The target is the nitrite reductase (NAD(P)H) small subunit.

Target sequence: MNTHVKTPVWIDVGAVTDVPRRGARRVPSPQGDIAIFRTGDGDVFALMDKCPHKGGPLSEGIVHGRAVTCPLHAWNIDLATGEAMGADKGKGCAPVVALRVEDGRLLLSLDGNL

Starting minibinder sequence: SEEEEIERRAREFFKRLAPLSVEVAKRAKEKGKDEKETLRNMRDSFRKRLKATSNPLLRAVHKKMIAFLERLIAQ

The predicted pose of the binder on its target:
Amino acid sequence: MNTHVKTPVWIDVGAVTDVPRRGARRVPSPQGDIAIFRTGDGDVFALMDKCPHKGGPLSEGIVHGRAVTCPLHAWNIDLATGEAMGADKGKGCAPVVALRVEDGRLLLSLDGNL
Amino acid sequence: SEEEEIERRAREFFKRLAPLSVEVAKRAKEKGKDEKETLRNMRDSFRKRLKATSNPLLRAVHKKMIAFLERLIAQ
Repeated sequence: MNTHVKTPVWIDVGAVTDVPRRGARRVPSPQGDIAIFRTGDGDVFALMDKCPHKGGPLSEGIVHGRAVTCPLHAWNIDLATGEAMGADKGKGCAPVVALRVEDGRLLLSLDGNL
Repeated sequence: SEEEEIERRAREFFKRLAPLSVEVAKRAKEKGKDEKETLRNMRDSFRKRLKATSNPLLRAVHKKMIAFLERLIAQ
């Protein structure tokens, strides 16, 4: 009996410092572009780079606190959960992408685990 | 000052957001949709979010975007 068990594949996509504070960096992937955000406090988060509203590029949005405001229609998205916030709460989410920081490097899992 | 830094950051975000809104409206027109209605929908959303936030940076960006979109709608 064979079962396919996917082993996590962590890909080094750059240094934490390559992501501007209160900004983002876009990383292409087979599942679509991924946005890596860095808050003013230096925390990092990864979401699929597609606003749940109408697909706006979250990587181009306004990073504030622990949220990003989509550039097209100004939905606020929680960076930790990908969920829409405030006036748009409950209306959708951007999928969270597994992200680790090791020795100042950003590691993404593109196989869908985590 | 804090006010000057907020304005600087707001201008930087506006410079990124404004071209995106133009591209969205252009793509809508290419697909046979009403370009001005697309711009009005974006403006109305920024207006709604401006009323809903006390964050000075967001308010500054949203005001700039509303003014820009109103100018495009009027053309």

All structures here were modelled, and every effect on binding is a prediction drawn from them, not a measurement.

## Design 1: V61M

The substitution V61M, in helix 3 of the binder, made predicted binding weaker than in the starting design. Binder V61 had rested against target I62, and the methionine variant could not be placed reliably on the target. Both side chains are hydrophobic, so the longer methionine may have been a poor fit for the space. The starting design remained the parent.

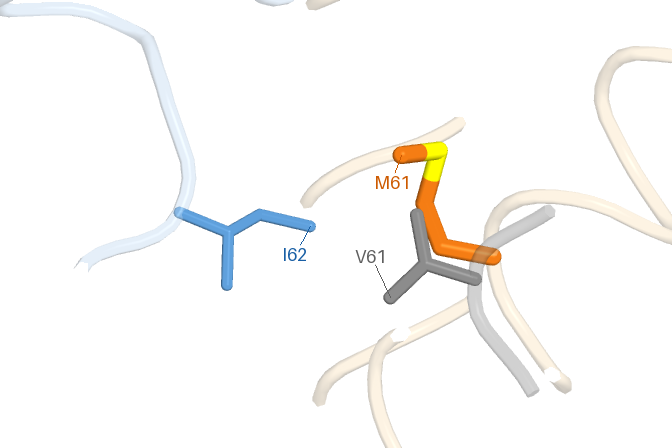
V61M beside target I62, with the old side chain in gray, the new one in orange and the target in blue. Dashes in these pictures mark polar contacts in a single prediction; some don't hold up in repeat predictions, and the text doesn't count them.

## Design 2: L17P and L57F

Predicted binding was weaker with L17P in helix 1 and L57F in helix 3. In the parent, binder L17 lay against target P71 and binder L57 against target I62. Proline can disrupt a helix and phenylalanine needs more room than leucine, but the variant had no dependable bound model to show whether either mattered.

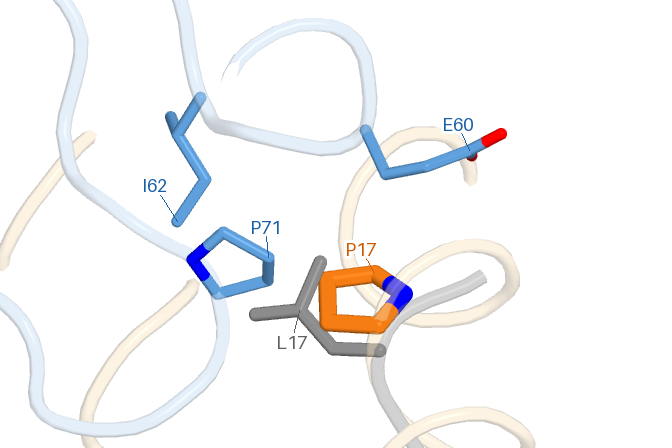
L17P with target E60, I62 and P71.

## Design 3: L17D and R49M

Combining L17D with R49M gave much weaker predicted binding. Binder R49, in helix 2, had packed against target A74 and formed a salt bridge with target D88, which neutral methionine cannot make. Aspartate also put a charge where binder L17 had covered the nonpolar ring of target P71. Either could explain the loss, though the new contacts were uncertain.

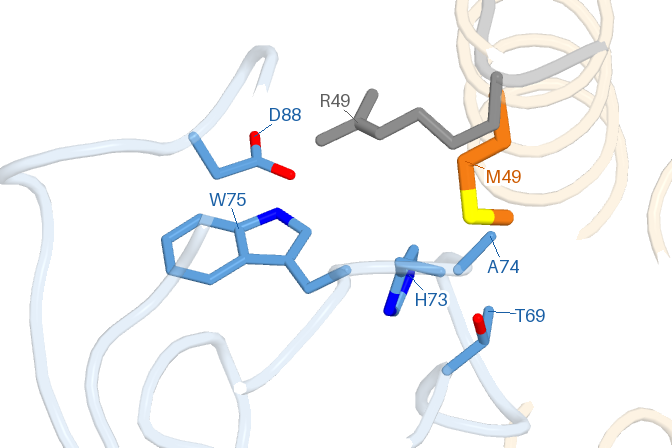
R49M overlaid on the parent's pose, with target T69, H73, A74, W75 and D88.

## Design 4: F13M

On its own, F13M weakened predicted binding. The ring of binder F13, in helix 1, had lain across target G61 and I62. No reliable pose emerged with methionine, which suggests that a flexible hydrophobic chain was a poor replacement for a flat, rigid ring on this surface.

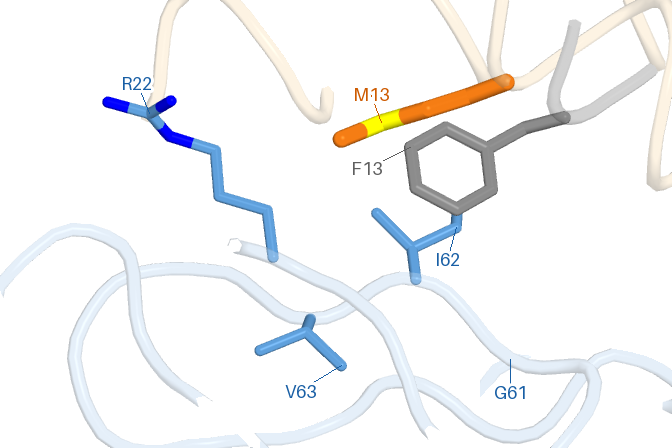
F13M with target R22, G61, I62 and V63.

## Design 5: F46V and H62M

The design carrying F46V and H62M was predicted to bind more weakly than the parent. Binder F46 had reached from helix 2 to target L72 and A74, while binder H62, in helix 3, only grazed target I62, T69 and A74. Valine may have been too short to fill the ring's place, but the pose was uncertain and the two effects could not be separated.

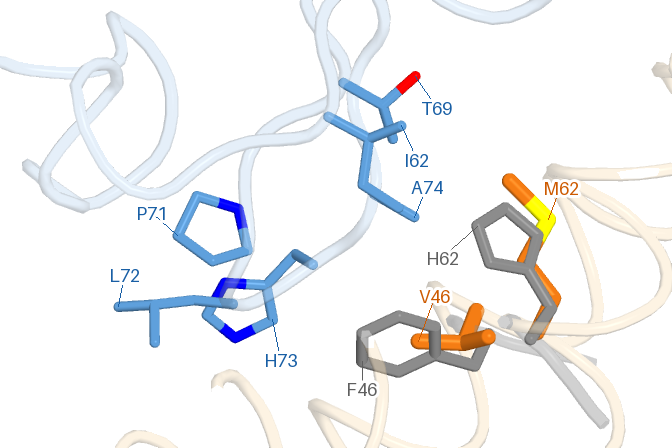
F46V and H62M with target I62, T69 and P71 through A74.

## Design 6: L20F and V61I

With L20F and V61I, predicted binding became weaker. Binder L20, in helix 1, had sat against target E60 and P71, and binder V61 against target I62. Both substitutions added hydrophobic bulk at existing contacts, so crowding was a plausible cause, although no trustworthy complex was available to confirm it.

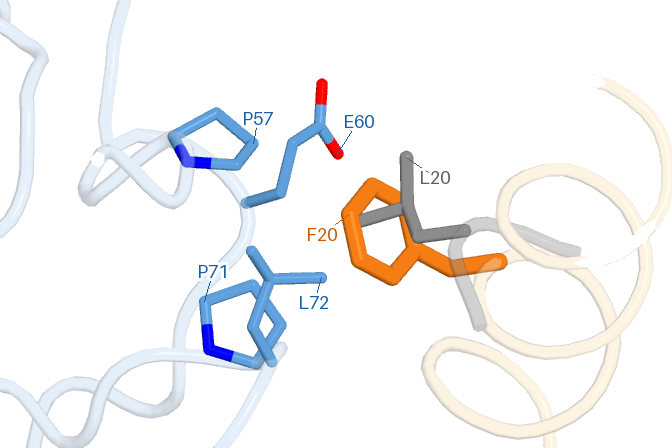
L20F with target P57, E60, P71 and L72.

## Design 7: R16N, F46L and L58E

Much weaker predicted binding followed from R16N, F46L and L58E, one in each helix. Asparagine removed the charge with which binder R16 had paired with target E60, and leucine replaced the ring lying on target L72 and A74. Glutamate brought a charge to where binder L58 had packed against target I62 and H64. The variant's placement was unresolved, and no single substitution could be blamed.

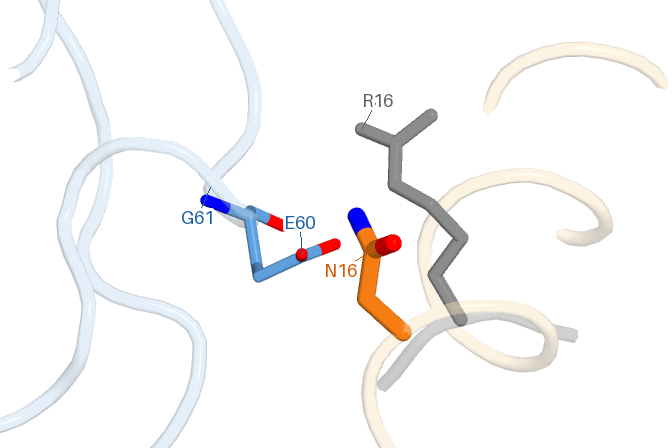
R16N overlaid on the parent's pose, with target E60 and G61.

## Design 8: F13M and R16K

Pairing F13M with R16K left predicted binding much weaker than the parent's. F13M alone had cost less, so R16K probably added to the loss. Lysine keeps the positive charge that suited target E60, but it is shorter than arginine and offers fewer hydrogen bonds. Charge alone therefore seemed insufficient at binder position 16, although the lysine's contacts could not be established.

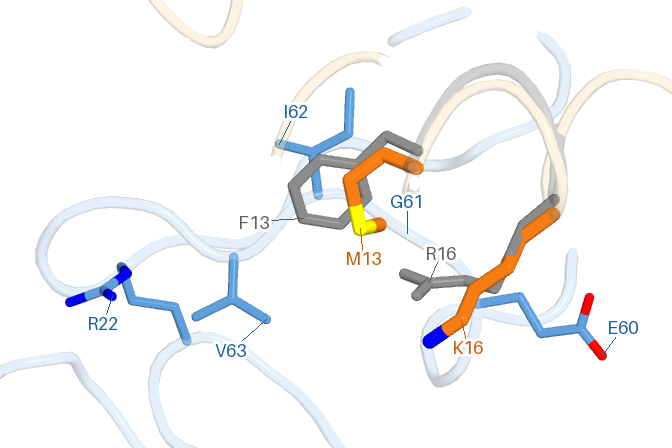
F13M and R16K with target R22 and E60 through V63.

## Design 9: V24A and S45F

The substitutions V24A and S45F greatly weakened predicted binding. Binder S45, in helix 2, had nestled against target H73 and hydrogen bonded to its backbone. A phenylalanine side chain cannot make that bond and may have been too large, while alanine shortened the helix 1 side chain that had met target L72. No convincing pose was found, and the starting design was still the parent.

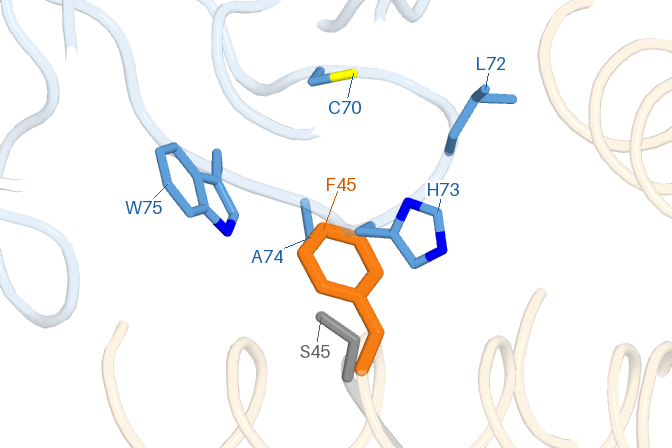
S45F overlaid on the parent's pose, with target C70 and L72 through W75.

## Design 10: N41E and R49K

Predicted binding was much stronger with N41E and R49K, both in helix 2. Binder K49 kept the contact with target A74 and the salt bridge to D88, and also packed against target W75. Binder E41 brushed target H73, as asparagine had, and now lightly touched the oppositely charged target K54. Elsewhere, binder K48 no longer sat near the like charge of target K91.

Better charge matching and the added packing may both have helped, but neither substitution was tested alone. This design became the parent.

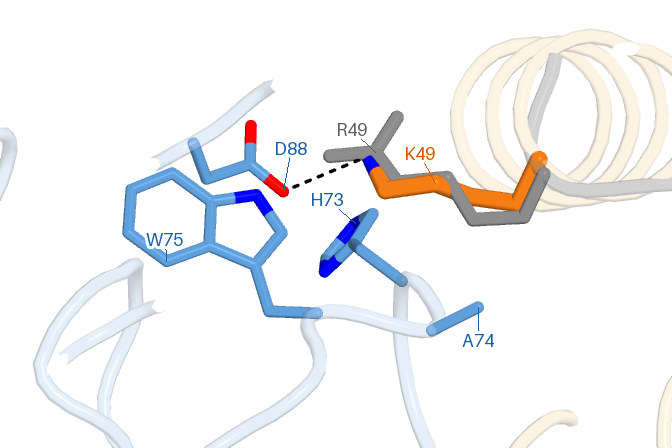
R49K with target H73, A74, W75 and D88.

## Design 11: F13H, L17V and F46L

Together, F13H, L17V and F46L strengthened predicted binding. Binder H13 kept a flat ring on target I62 but lost the packing on G61, binder V17 still met target P71, and binder L46 only skimmed target L72, H73 and A74. Packing was also lost between binder R9, R16 and K49 and target R22, E60 and W75, respectively. These sparser contacts did not explain the gain. All three substitutions passed into the new parent.

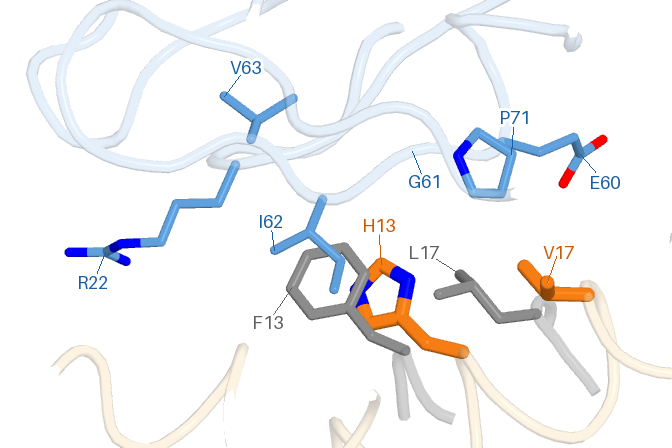
F13H and L17V with target R22, E60 through V63, and P71.

## Design 12: V17E and L46G

Introducing V17E and L46G made predicted binding much weaker. Glutamate placed a negative charge where binder V17 had touched target P71, in the neighborhood of the acidic target E60. Glycine removed the side chain facing target L72 through A74 and may have loosened helix 2. Either could have contributed, and the bound arrangement remained uncertain.

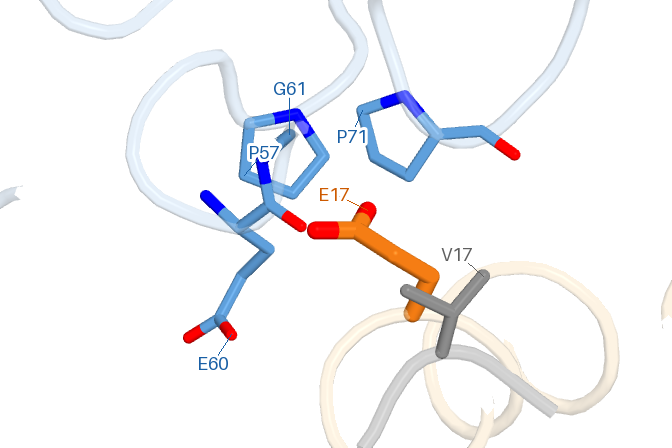
V17E overlaid on the parent's pose, with target P57, E60, G61 and P71.

## Design 13: V17L

The single substitution V17L, a return to the starting residue, gave stronger predicted binding. Leucine kept the contact with target P71 and also reached target I62. Binder R16 regained its packing on target E60 and hydrogen bonded to the backbone of G61, and binder K49 again met target W75, although binder L57 lost its contact with target I62. Leucine's longer reach and greater preference for helices probably seated helix 1 better. L17 was carried forward.

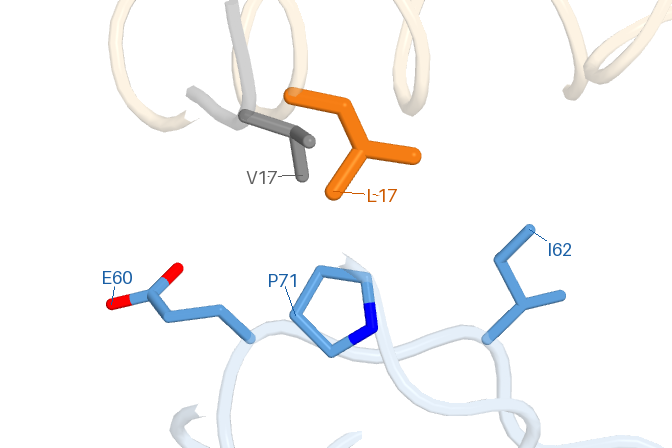
V17L with target E60, I62 and P71.

## Design 14: R9D, H13D and S45N

A design with R9D, H13D and S45N was predicted to bind much more weakly. Binder R9, in helix 1, had been near target R22, so reversing its charge could have eased a repulsion. Any such benefit was apparently outweighed, perhaps by exchanging the ring on target I62 for a carboxylate, or by disturbing the serine's hydrogen bond to target H73. The model was too uncertain to distinguish these causes.

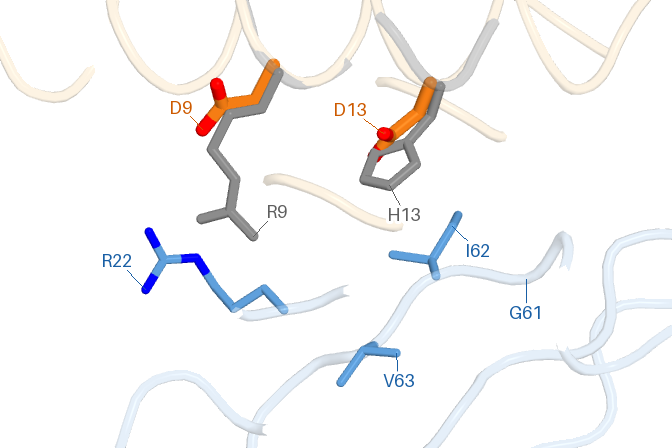
H13D and R9D overlaid on the parent's pose, with target R22, G61, I62 and V63.

## Design 15: R9Y, S45H and L58I

Predicted binding came out much weaker for R9Y, S45H and L58I. Tyrosine removed the like charge near target R22, but histidine may have been too bulky where binder S45 had approached the backbone of target H73. Isoleucine branches closer to the backbone than leucine, which could have upset the fit against target I62, H64 and T69. Without a credible pose, the individual effects stayed unknown.

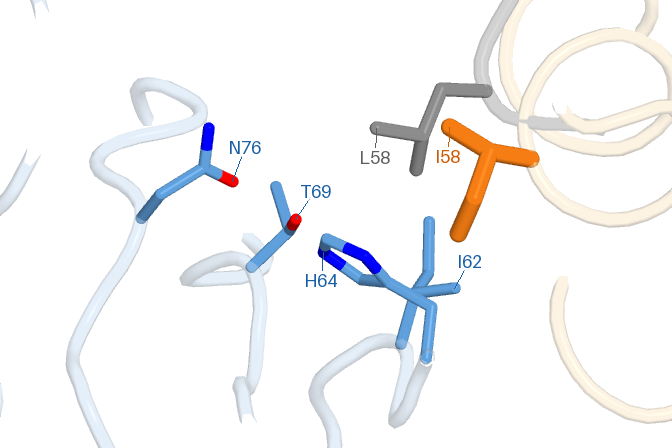
L58I with target I62, H64, T69 and N76.

## Design 16: E23R and L46F

With E23R and L46F, predicted binding grew stronger. Binder L46 had made only glancing contact with target A74, whereas the restored phenylalanine packed against both L72 and A74. Binder position 23, in helix 1, had no consistent target contact before or after. The ring was thus the more direct explanation, but an effect of E23R on overall charge or helix stability could not be excluded. Both were kept in the new parent.

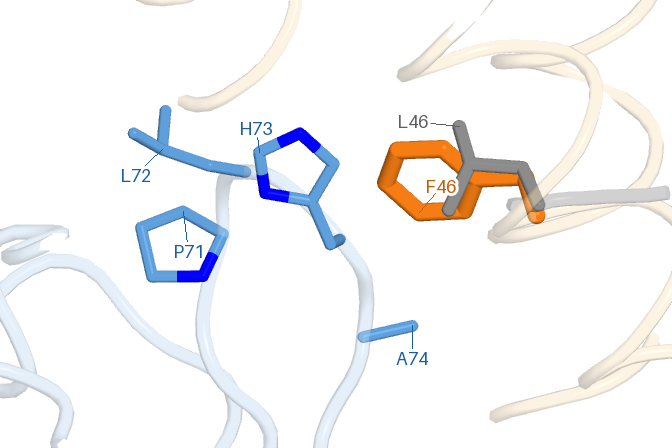
L46F with target P71, L72, H73 and A74.

## Design 17: L17D

By itself, L17D produced much weaker predicted binding. Aspartate still lay against target P71, so the loss probably came from the chemistry of that contact. A carboxylate pressed onto a proline ring gives up water without gaining a polar partner, and nearby target E60 may have repelled it. The parent was retained.

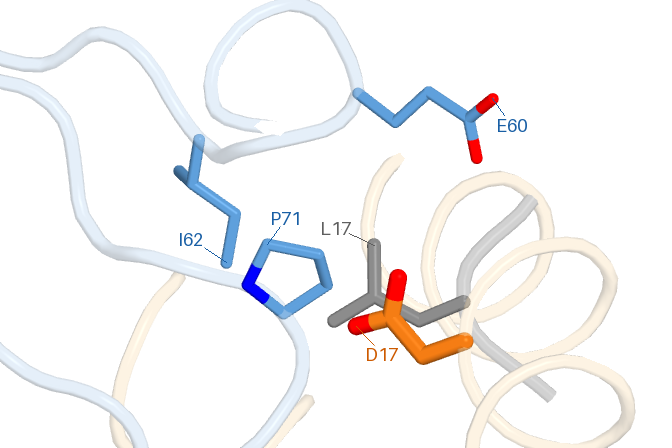
L17D with target E60, I62 and P71.

## What the predictions favor

Design 16 was the best overall, with a confidently modelled interface and much stronger predicted binding than the start. It differed from the start by F13H, E23R, N41E and R49K.

Final sequence: SEEEEIERRAREHFKRLAPLSVRVAKRAKEKGKDEKETLREMRDSFRKKLKATSNPLLRAVHKKMIAFLERLIAQ

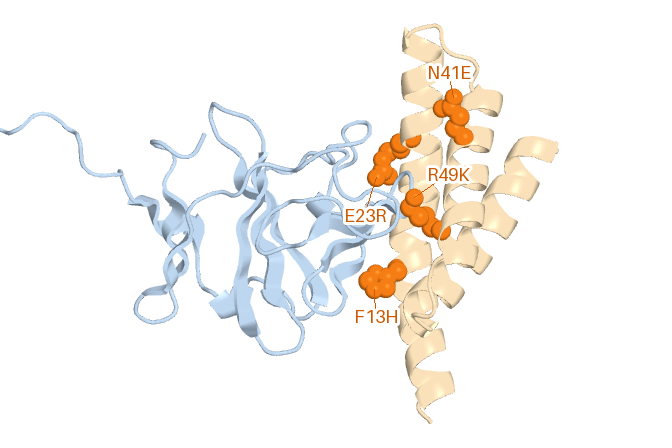
The final complex, with the target in pale blue, the binder in pale orange and side chains that differ from the start as orange spheres.

The predictions favor a closely fitted hydrophobic face over target I62, P71, L72 and A74. The clearest evidence came from binder position 17, where leucine outperformed valine and far outperformed aspartate. A ring appears to suit binder position 13, as histidine or phenylalanine, and phenylalanine is the likely preference at 46, though that position was never changed alone. Binder L20, V24, L58 and V61 completed this face.

Around it, the models favor arginine at binder position 16, which in the final design hydrogen bonded to the backbone of target E60 and G61, and a small serine at 45 for the backbone of target H73. Binder E41 and K49, introduced together, formed salt bridges with target K54 and D88, respectively.

The predictions argue against an acidic residue at binder position 17 and methionine at 13 or 61. More tentatively, because these substitutions came with others, they also discourage replacing R16, enlarging S45, cutting position 46 down to valine or glycine, and placing acidic residues against target I62.